# Designing a minibinder along a strand edge of phosphopantetheine adenylyltransferase

This site on bacterial phosphopantetheine adenylyltransferase poses a mixed chemical problem. An exposed β-strand offers backbone hydrogen bonds, but a binder that pairs with it must also cover the hydrophobic surfaces on either side and accommodate the charges around the rim. All structures and binding effects here are computed rather than measured, so they may be mistaken.

Target sequence: MSKEVVYSGTFDPVTRGHLNILKRSLSCFDVVHVLIAKNPAKKCWFSSGERKQMMVSSACEELVEDDFDRVKVHVVDGLITDWMRKNKINVIVRGLRAVSDYEYELQMSLMNSQLLHGCETIFMVADSKWSFVSSRLIKEVALLGGDFSEQVPASILDNIKKRIQEKD

Starting binder, 87 residues: GLFTHLTVILELREDEDGEEYWTAHPIFTRPMTEDDEDADLDPADVLAGWYKEGSAVYELDLDQFETWIDALFDYIDAKAEAIERLQ

Structure prediction before any mutation:
Amino acid sequence: MSKEVVYSGTFDPVTRGHLNILKRSLSCFDVVHVLIAKNPAKKCWFSSGERKQMMVSSACEELVEDDFDRVKVHVVDGLITDWMRKNKINVIVRGLRAVSDYEYELQMSLMNSQLLHGCETIFMVADSKWSFVSSRLIKEVALLGGDFSEQVPASILDNIKKRIQEKD
Amino acid sequence: GLFTHLTVILELREDEDGEEYWTAHPIFTRPMTEDDEDADLDPADVLAGWYKEGSAVYELDLDQFETWIDALFDYIDAKAEAIERLQ
């Protein structure tokens, strides 16, 4: 049987922490559907189209071909559980890192199980090297003129630098 | 029960010989019921009307993990189908 999961998030931008979770998920599951929130509650640096393009480019850069072929990237408007019901997928993967709010993540997993009965959440622990990496931290470092290049895939580095310069 | 919520924490680790293995930490929670009002439940296991009734930690080599994760998906899929038939 095919083991298909959802890996959901804003990915604004995608980081090597996210790619680490994706890579670990691909060693466990047959297909990973990356669901990018179209209209997240928080303000984004990048449009949903840009976030999708950066995710695909980053996955292509950082994954071997056989793993990359098992990644499907989608932009989703509204509840991810509605998408999951339509696609008959019952498993959500969430990254768990030092910066993660586990109580919030557990609360969301319970809410999702009410929105889609039978929906279960798997928390994938990140490699300790990436445990402190988040999109928020990357943006803060970038705005202060710090070097964030090791925390994001090389293929999207220029997208981030250009967005910083677009203050004008 | 059919409405028990399952959360699983997965971590890839290395043993002292550098060989990879997984830890798997399933956590089972259920909705609280009227019977729980009379029970002496540990408050640390209660979250927003849910009760953590059990958990385990498994250390699994790569072959054991493959079997374990397949069984987990069989369980999840079978449970989802059973719930769907009730609705």
């Amino acid at each position: 049987m095919s083991k298909e999961v959802v890996y959901s998030g804003t990915f604004d931008p995608v980081t090597r922490g996210h790619l680490n979770i994706l890579k670990r998920s691909l060693s466990c599951f047959d297909v990973v559907h990356v669901l990018i929130a179209k209209n997240p509650a928080k303000k984004c640096w990048f449009s949903s189209g840009e976030r999708k393009q950066m995710m695909v480019s980053s996955a292509c850069e950082e994954l071997v071909e056989d793993d990359f072929d098992r990644v499907k990237v989608h932009v989703v408007d509204g509840l991810i559980t509605d998408w999951m019901r339509k696609n008959k997928i019952n498993v959500i993967v969430r990254g768990l890192r030092a910066v993660s709010d586990y109580e919030y993540e557990l609360q969301m997993s319970l809410m999702n199980s009410q929105l889609l009965h039978g929906c279960e959440t798997i928390f994938m622990v990140a490699d300790s090297k990436w445990s402190f990496v988040s999109s928020r931290l990357i943006k803060e470092v970038a705005l202060l003129g710090g070097d964030f290049s090791e925390q994001v895939p090389a293929s999207i580095l220029d997208n981030i630098k250009k967005r910083i310069q677009e203050k004008d | 029960g059919l409405f028990t919520h399952l959360t699983v924490i997965l971590e890839l680790r290395e043993d002292e010989d550098g060989e990879e293995y997984w830890t798997a930490h399933p956590i089972f929670t259920r909705p609280m019921t009227e019977d729980d009002e009379d029970a002496d439940l540990d408050p640390a296991d209660v979250l927003a009307g849910w009760y953590k009734e059990g958990s385990a930690v498994y250390e699994l080599d790569l072959d054991q993990f493959e079997t374990w994760i397949d069984a987990l998906f069989d369980y999840i899929d079978a449970k989802a189908e059973a719930i769907e038939r009730l609705q």

Residues belong to the binder unless labelled as the target's. In the first strand, V8 and L10 pair with the backbone of target T121, F123 and V125, while the second helix lies across target C28, F29 and V91. Each candidate is built from and compared with the current lead, initially this starting design.

## H5I/L10M

H5 hydrogen-bonds to target S109 and E120 and touches target L110 and S113, while L10 rests against target I122 and M124. With both replaced, predicted affinity falls sharply, and the pair is dropped.

M10 keeps the leucine's contacts and backbone pairing, but I5 touches only target L110, and L47 and W50 lose contact with the target helix. Removing histidine's hydrogen bonds is a plausible cause, though neither replacement is tested alone.

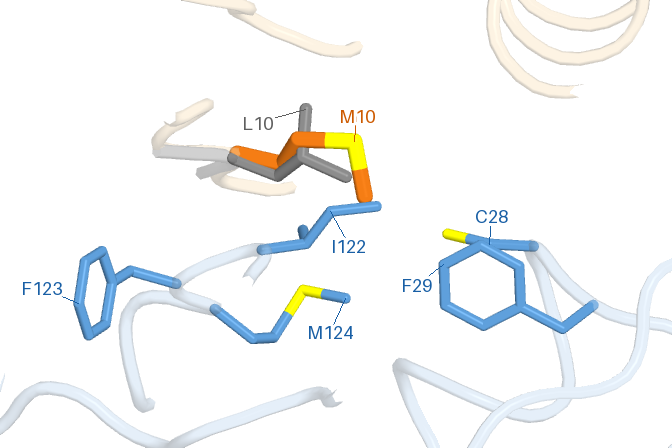
L10M near target I122, F123 and M124, with the old side chain gray, the new one orange and target residues blue. Dashes in these pictures mark polar contacts in a single prediction; some don't hold up in repeat predictions, and the text doesn't count them.

## L47V

L47 sits in a loop and leans on target L106. Shortening it to valine is predicted to be neutral, so the current lead stays. Valine still reaches the same leucine, which suggests that a smaller hydrophobic group suffices.

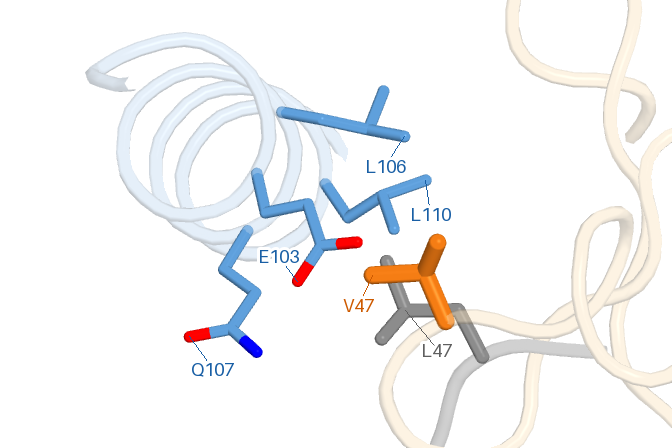
L47V beside target E103, L106, Q107 and L110.

## W50Y

Tyrosine replaces W50, which contacts target L110 from the third strand. The candidate scores level with the current lead and is set aside. Y50 preserves that contact and hydrogen-bonds to target Q114, while I9 loses touch with target Y102. The gain and loss may cancel.

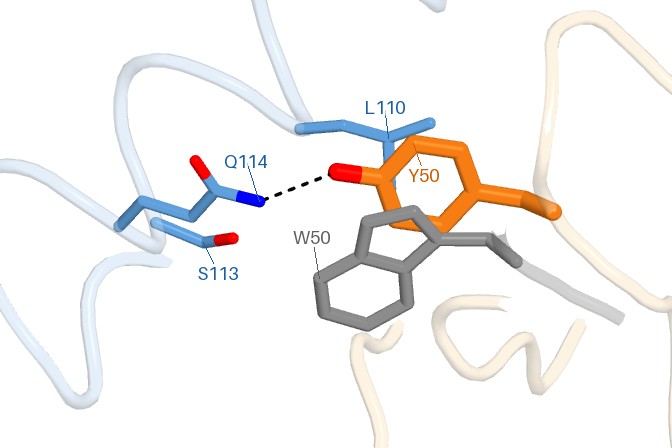
W50Y with target L110, S113 and Q114.

## E11Q

E11, on the first strand, lies against target V125, and glutamine removes its charge. Predicted affinity hardly moves, and glutamate stays. Q11 makes the same contact, so charge seems unimportant here.

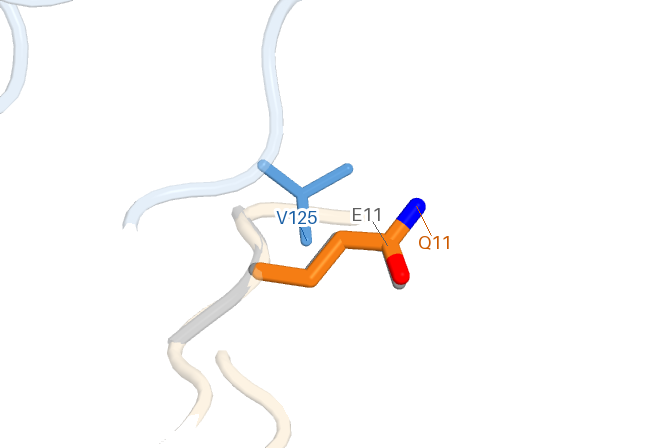
E11Q next to target V125.

## L10Y/L47V

This candidate changes both L10, against target I122 and M124, and L47, against target L106. It is inferior by the score and is discarded.

Y10 retains the strand contacts, V47 adds target Q107, and I9, I27 and K52 pick up target L96, Y102 and L106, respectively. These gains do not explain the decline. Since L47V alone is neutral, suspicion falls on tyrosine, which may be too bulky or polar for this spot.

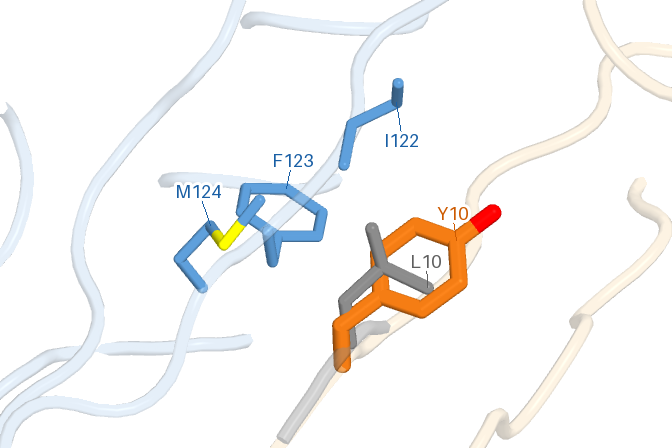
L10Y against target I122, F123 and M124.

## L47S

Serine puts a small polar group where L47 meets target L106. The replacement is expected neither to help nor to hurt, and is not kept. S47 instead hydrogen-bonds to target E103, perhaps compensating for the lost hydrophobic contact.

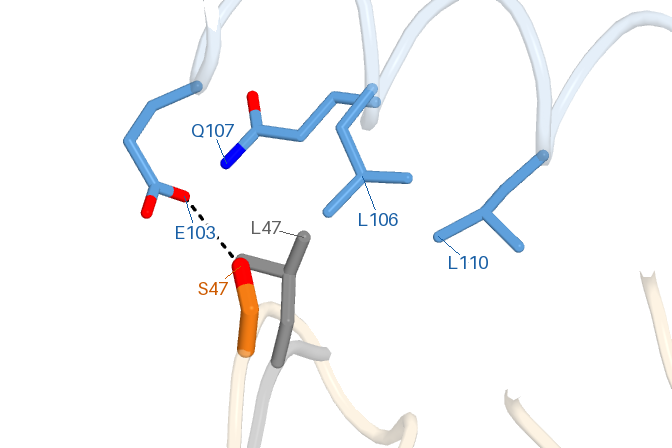
L47S near target E103, L106, Q107 and L110.

## A56S

A56, on the third strand, has no consistent target contact. With serine there, the design scores about the same, leaving the current lead unchanged.

S56 also stays off the target. Elsewhere, H5 loses its contact with target S113 and its hydrogen bond to target E120, and I9 leaves target Y102, so those particular interactions may be dispensable.

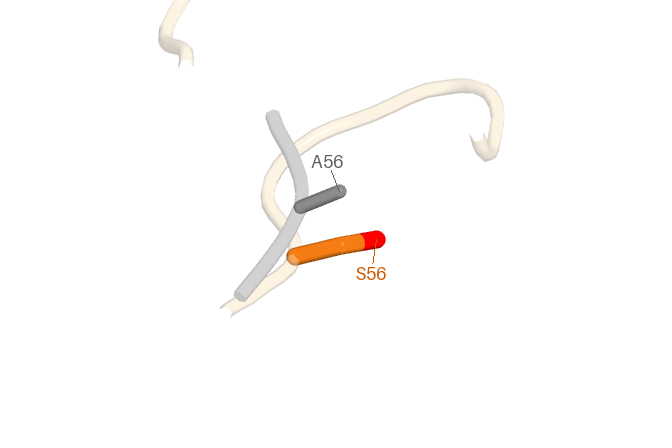
A56S, with no target residue close enough to draw.

## T29Y

T29, on the second strand, only grazes target L110. With tyrosine in its place, predicted affinity rises, and this candidate becomes the current lead.

Y29 lies across target L106 and L110, probably covering hydrophobic surface that threonine is too short to reach. F3 also gains contact with target H117, and L6 forms a backbone hydrogen bond with target T121, extending the strand pairing.

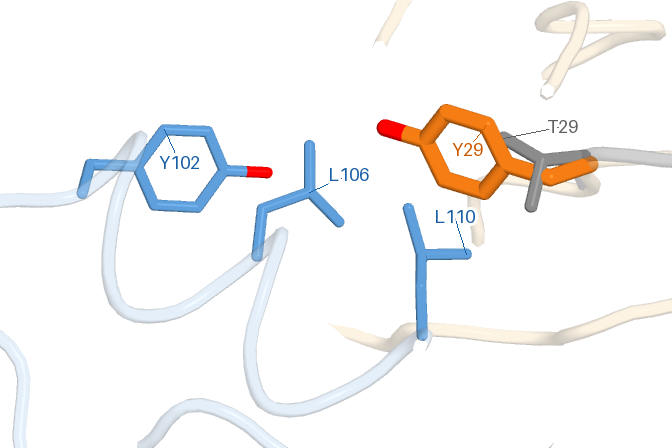
T29Y facing target Y102, L106 and L110.

## L47V/I69L

L47 touches target L106, while I69 on the second helix meets target K3 and F29. The double replacement is superior by the score, and both changes join T29Y in the current lead.

V47 now spans target L106 and L110, and L69 adds target C28 to the isoleucine's partners. Leucine's different branching may fit that patch better. However, valine, though neutral earlier, could behave differently with Y29 present, so the credit belongs to the pair.

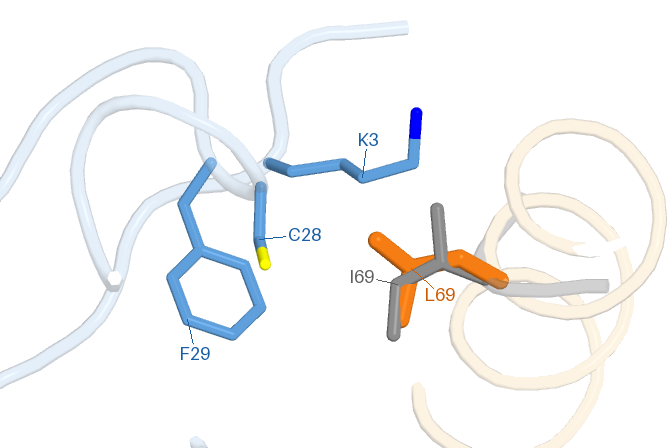
I69L among target K3, C28 and F29.

## Y29W/D61P

Y29 covers target L106 and L110, whereas loop residue D61 makes no lasting target contact. Introducing tryptophan and proline is predicted to be neutral, and neither is adopted.

W29 covers the same leucines, P61 stays clear of the target, and H5 gains a hydrogen bond to the backbone of target S109. The larger ring appears tolerated, with no evident advantage.

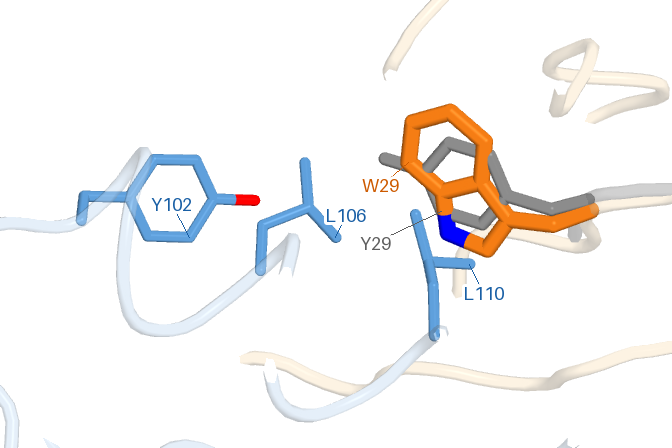
Y29W alongside target Y102, L106 and L110.

## F73W

F73 projects from the second helix toward target K3, V5, F29 and V91. Enlarging it to tryptophan leaves predicted affinity essentially unchanged, so phenylalanine remains. W73 reaches target I122 as well, but the smaller ring may already bury most of the useful surface.

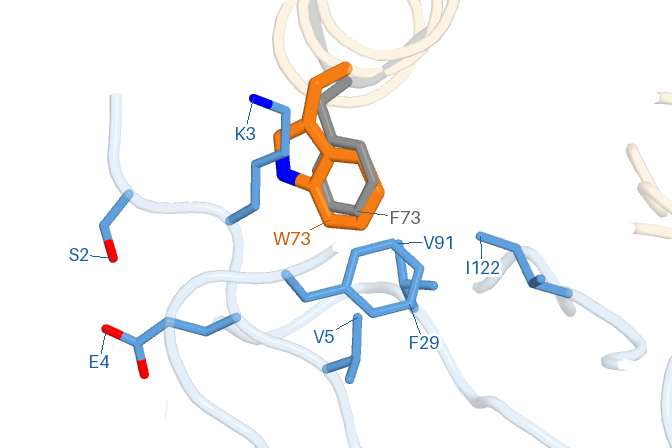
F73W surrounded by target K3, V5, F29, V91 and I122.

## Y29I/K79Y

These replacements remove the Y29 ring from target L106 and L110 and the salt bridge between helix residue K79 and target E120. The candidate scores far below the current lead and is rejected.

I29 still touches both leucines, while Y79 meets target G118. Although I9 gains target L96, V47 loses target L110, and L6 loses both its contact with target E120 and its backbone bond to target T121. Loss of the ring, the charge or both could be responsible.

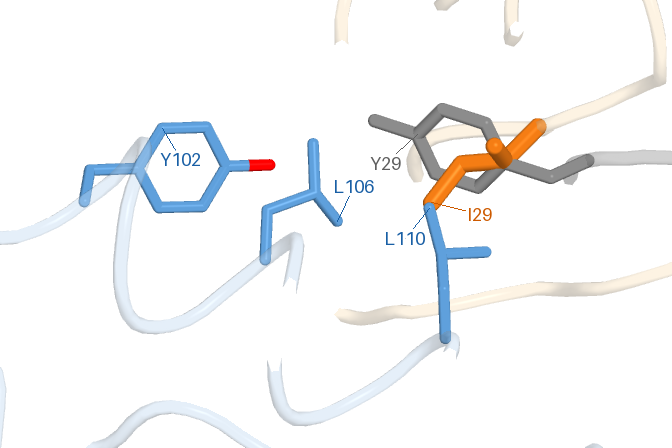
Y29I opposite target Y102, L106 and L110.

## A80L

A80, on the second helix, just brushes target N90. Leucine here is predicted to be deleterious, so alanine stays.

L80 makes fuller contact with that asparagine, but F73 loses target V5, and a salt bridge between E84 and target K88 disappears. The added bulk may nudge the helix out of position.

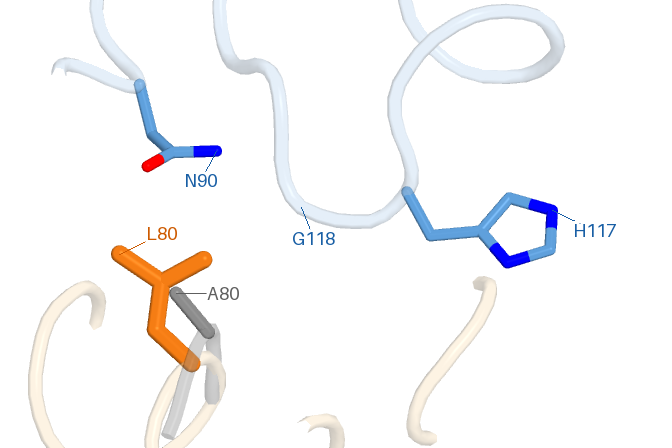
A80L near target N90, H117 and G118.

## E84D

E84 pairs with target K88 near the end of the helix, and aspartate offers the same charge with less reach. The candidate scores on a par with the current lead and is not retained.

D84 has no persistent target contact. The bridge therefore seems to contribute little, and its loss alone probably does not explain the A80L result.

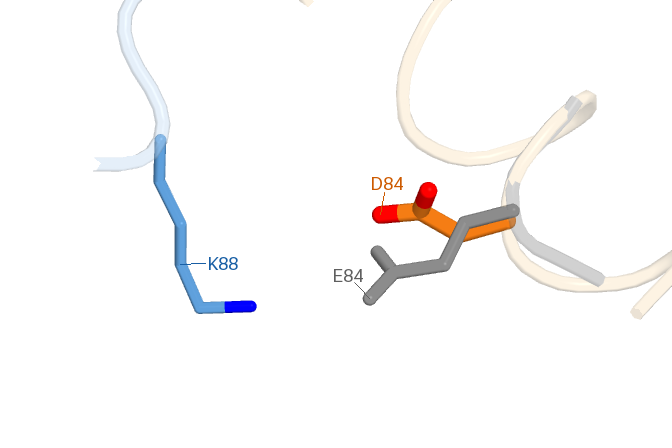
E84D with target K88.

## L12F/V47T

L12 on the first strand touches target R24, and V47 contacts target L106 and L110. Together, the replacements are predicted to be neutral, and the current lead stands.

F12 and T47 keep the same partners, while W22 gains contact with target R24. Threonine's resemblance to valine in shape may preserve the fit.

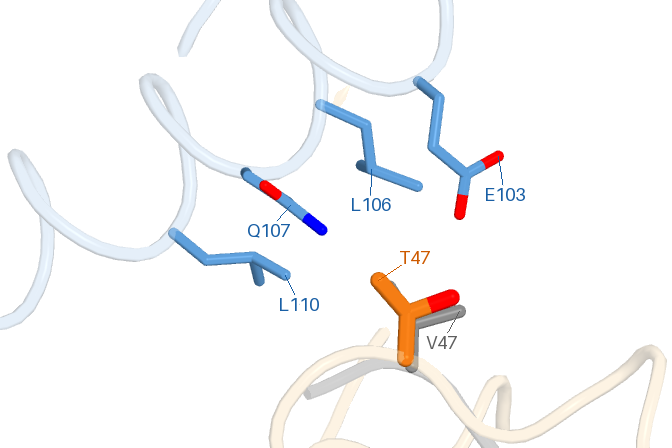
V47T beside target E103, L106, Q107 and L110.

## T29Y/L47V/I69L

The best design overall carries T29Y/L47V/I69L. It scores far above the starting binder, and its interface is predicted with confidence.

Final sequence: GLFTHLTVILELREDEDGEEYWTAHPIFYRPMTEDDEDADLDPADVVAGWYKEGSAVYELDLDQFETWLDALFDYIDAKAEAIERLQ

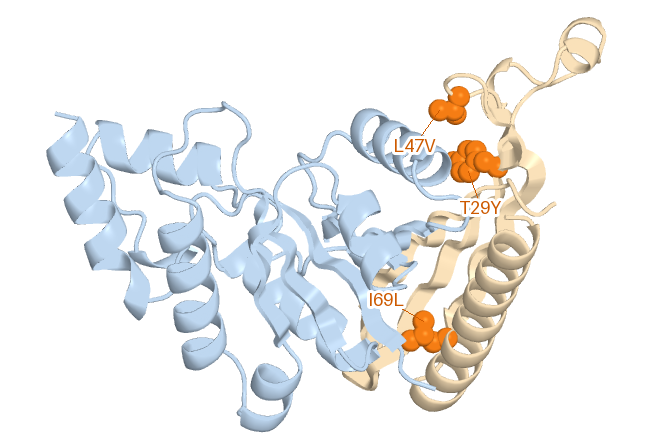
The final complex, with the target pale blue, the binder pale orange and side chains that differ from the start as orange spheres.

The predictions favor a binder that pairs L6, V8 and L10 with the target's exposed strand and covers both hydrophobic flanks. On one flank, they favor an aromatic residue at position 29 over target L106 and L110. On the other, they favor L69 (tested together with V47) against target C28 and F29, and accept either phenylalanine or tryptophan at 73. Position 47 is permissive, and neither the charge at 11 nor the salt bridge at 84 appears necessary.

Keeping polar H5 near target S109 and positive K79 near target E120 looks prudent, although the evidence for each comes from a double replacement. The predictions also favor leaving leucine at 10 and a small residue at 80: avoid extra bulk at those positions, even when it creates new contacts.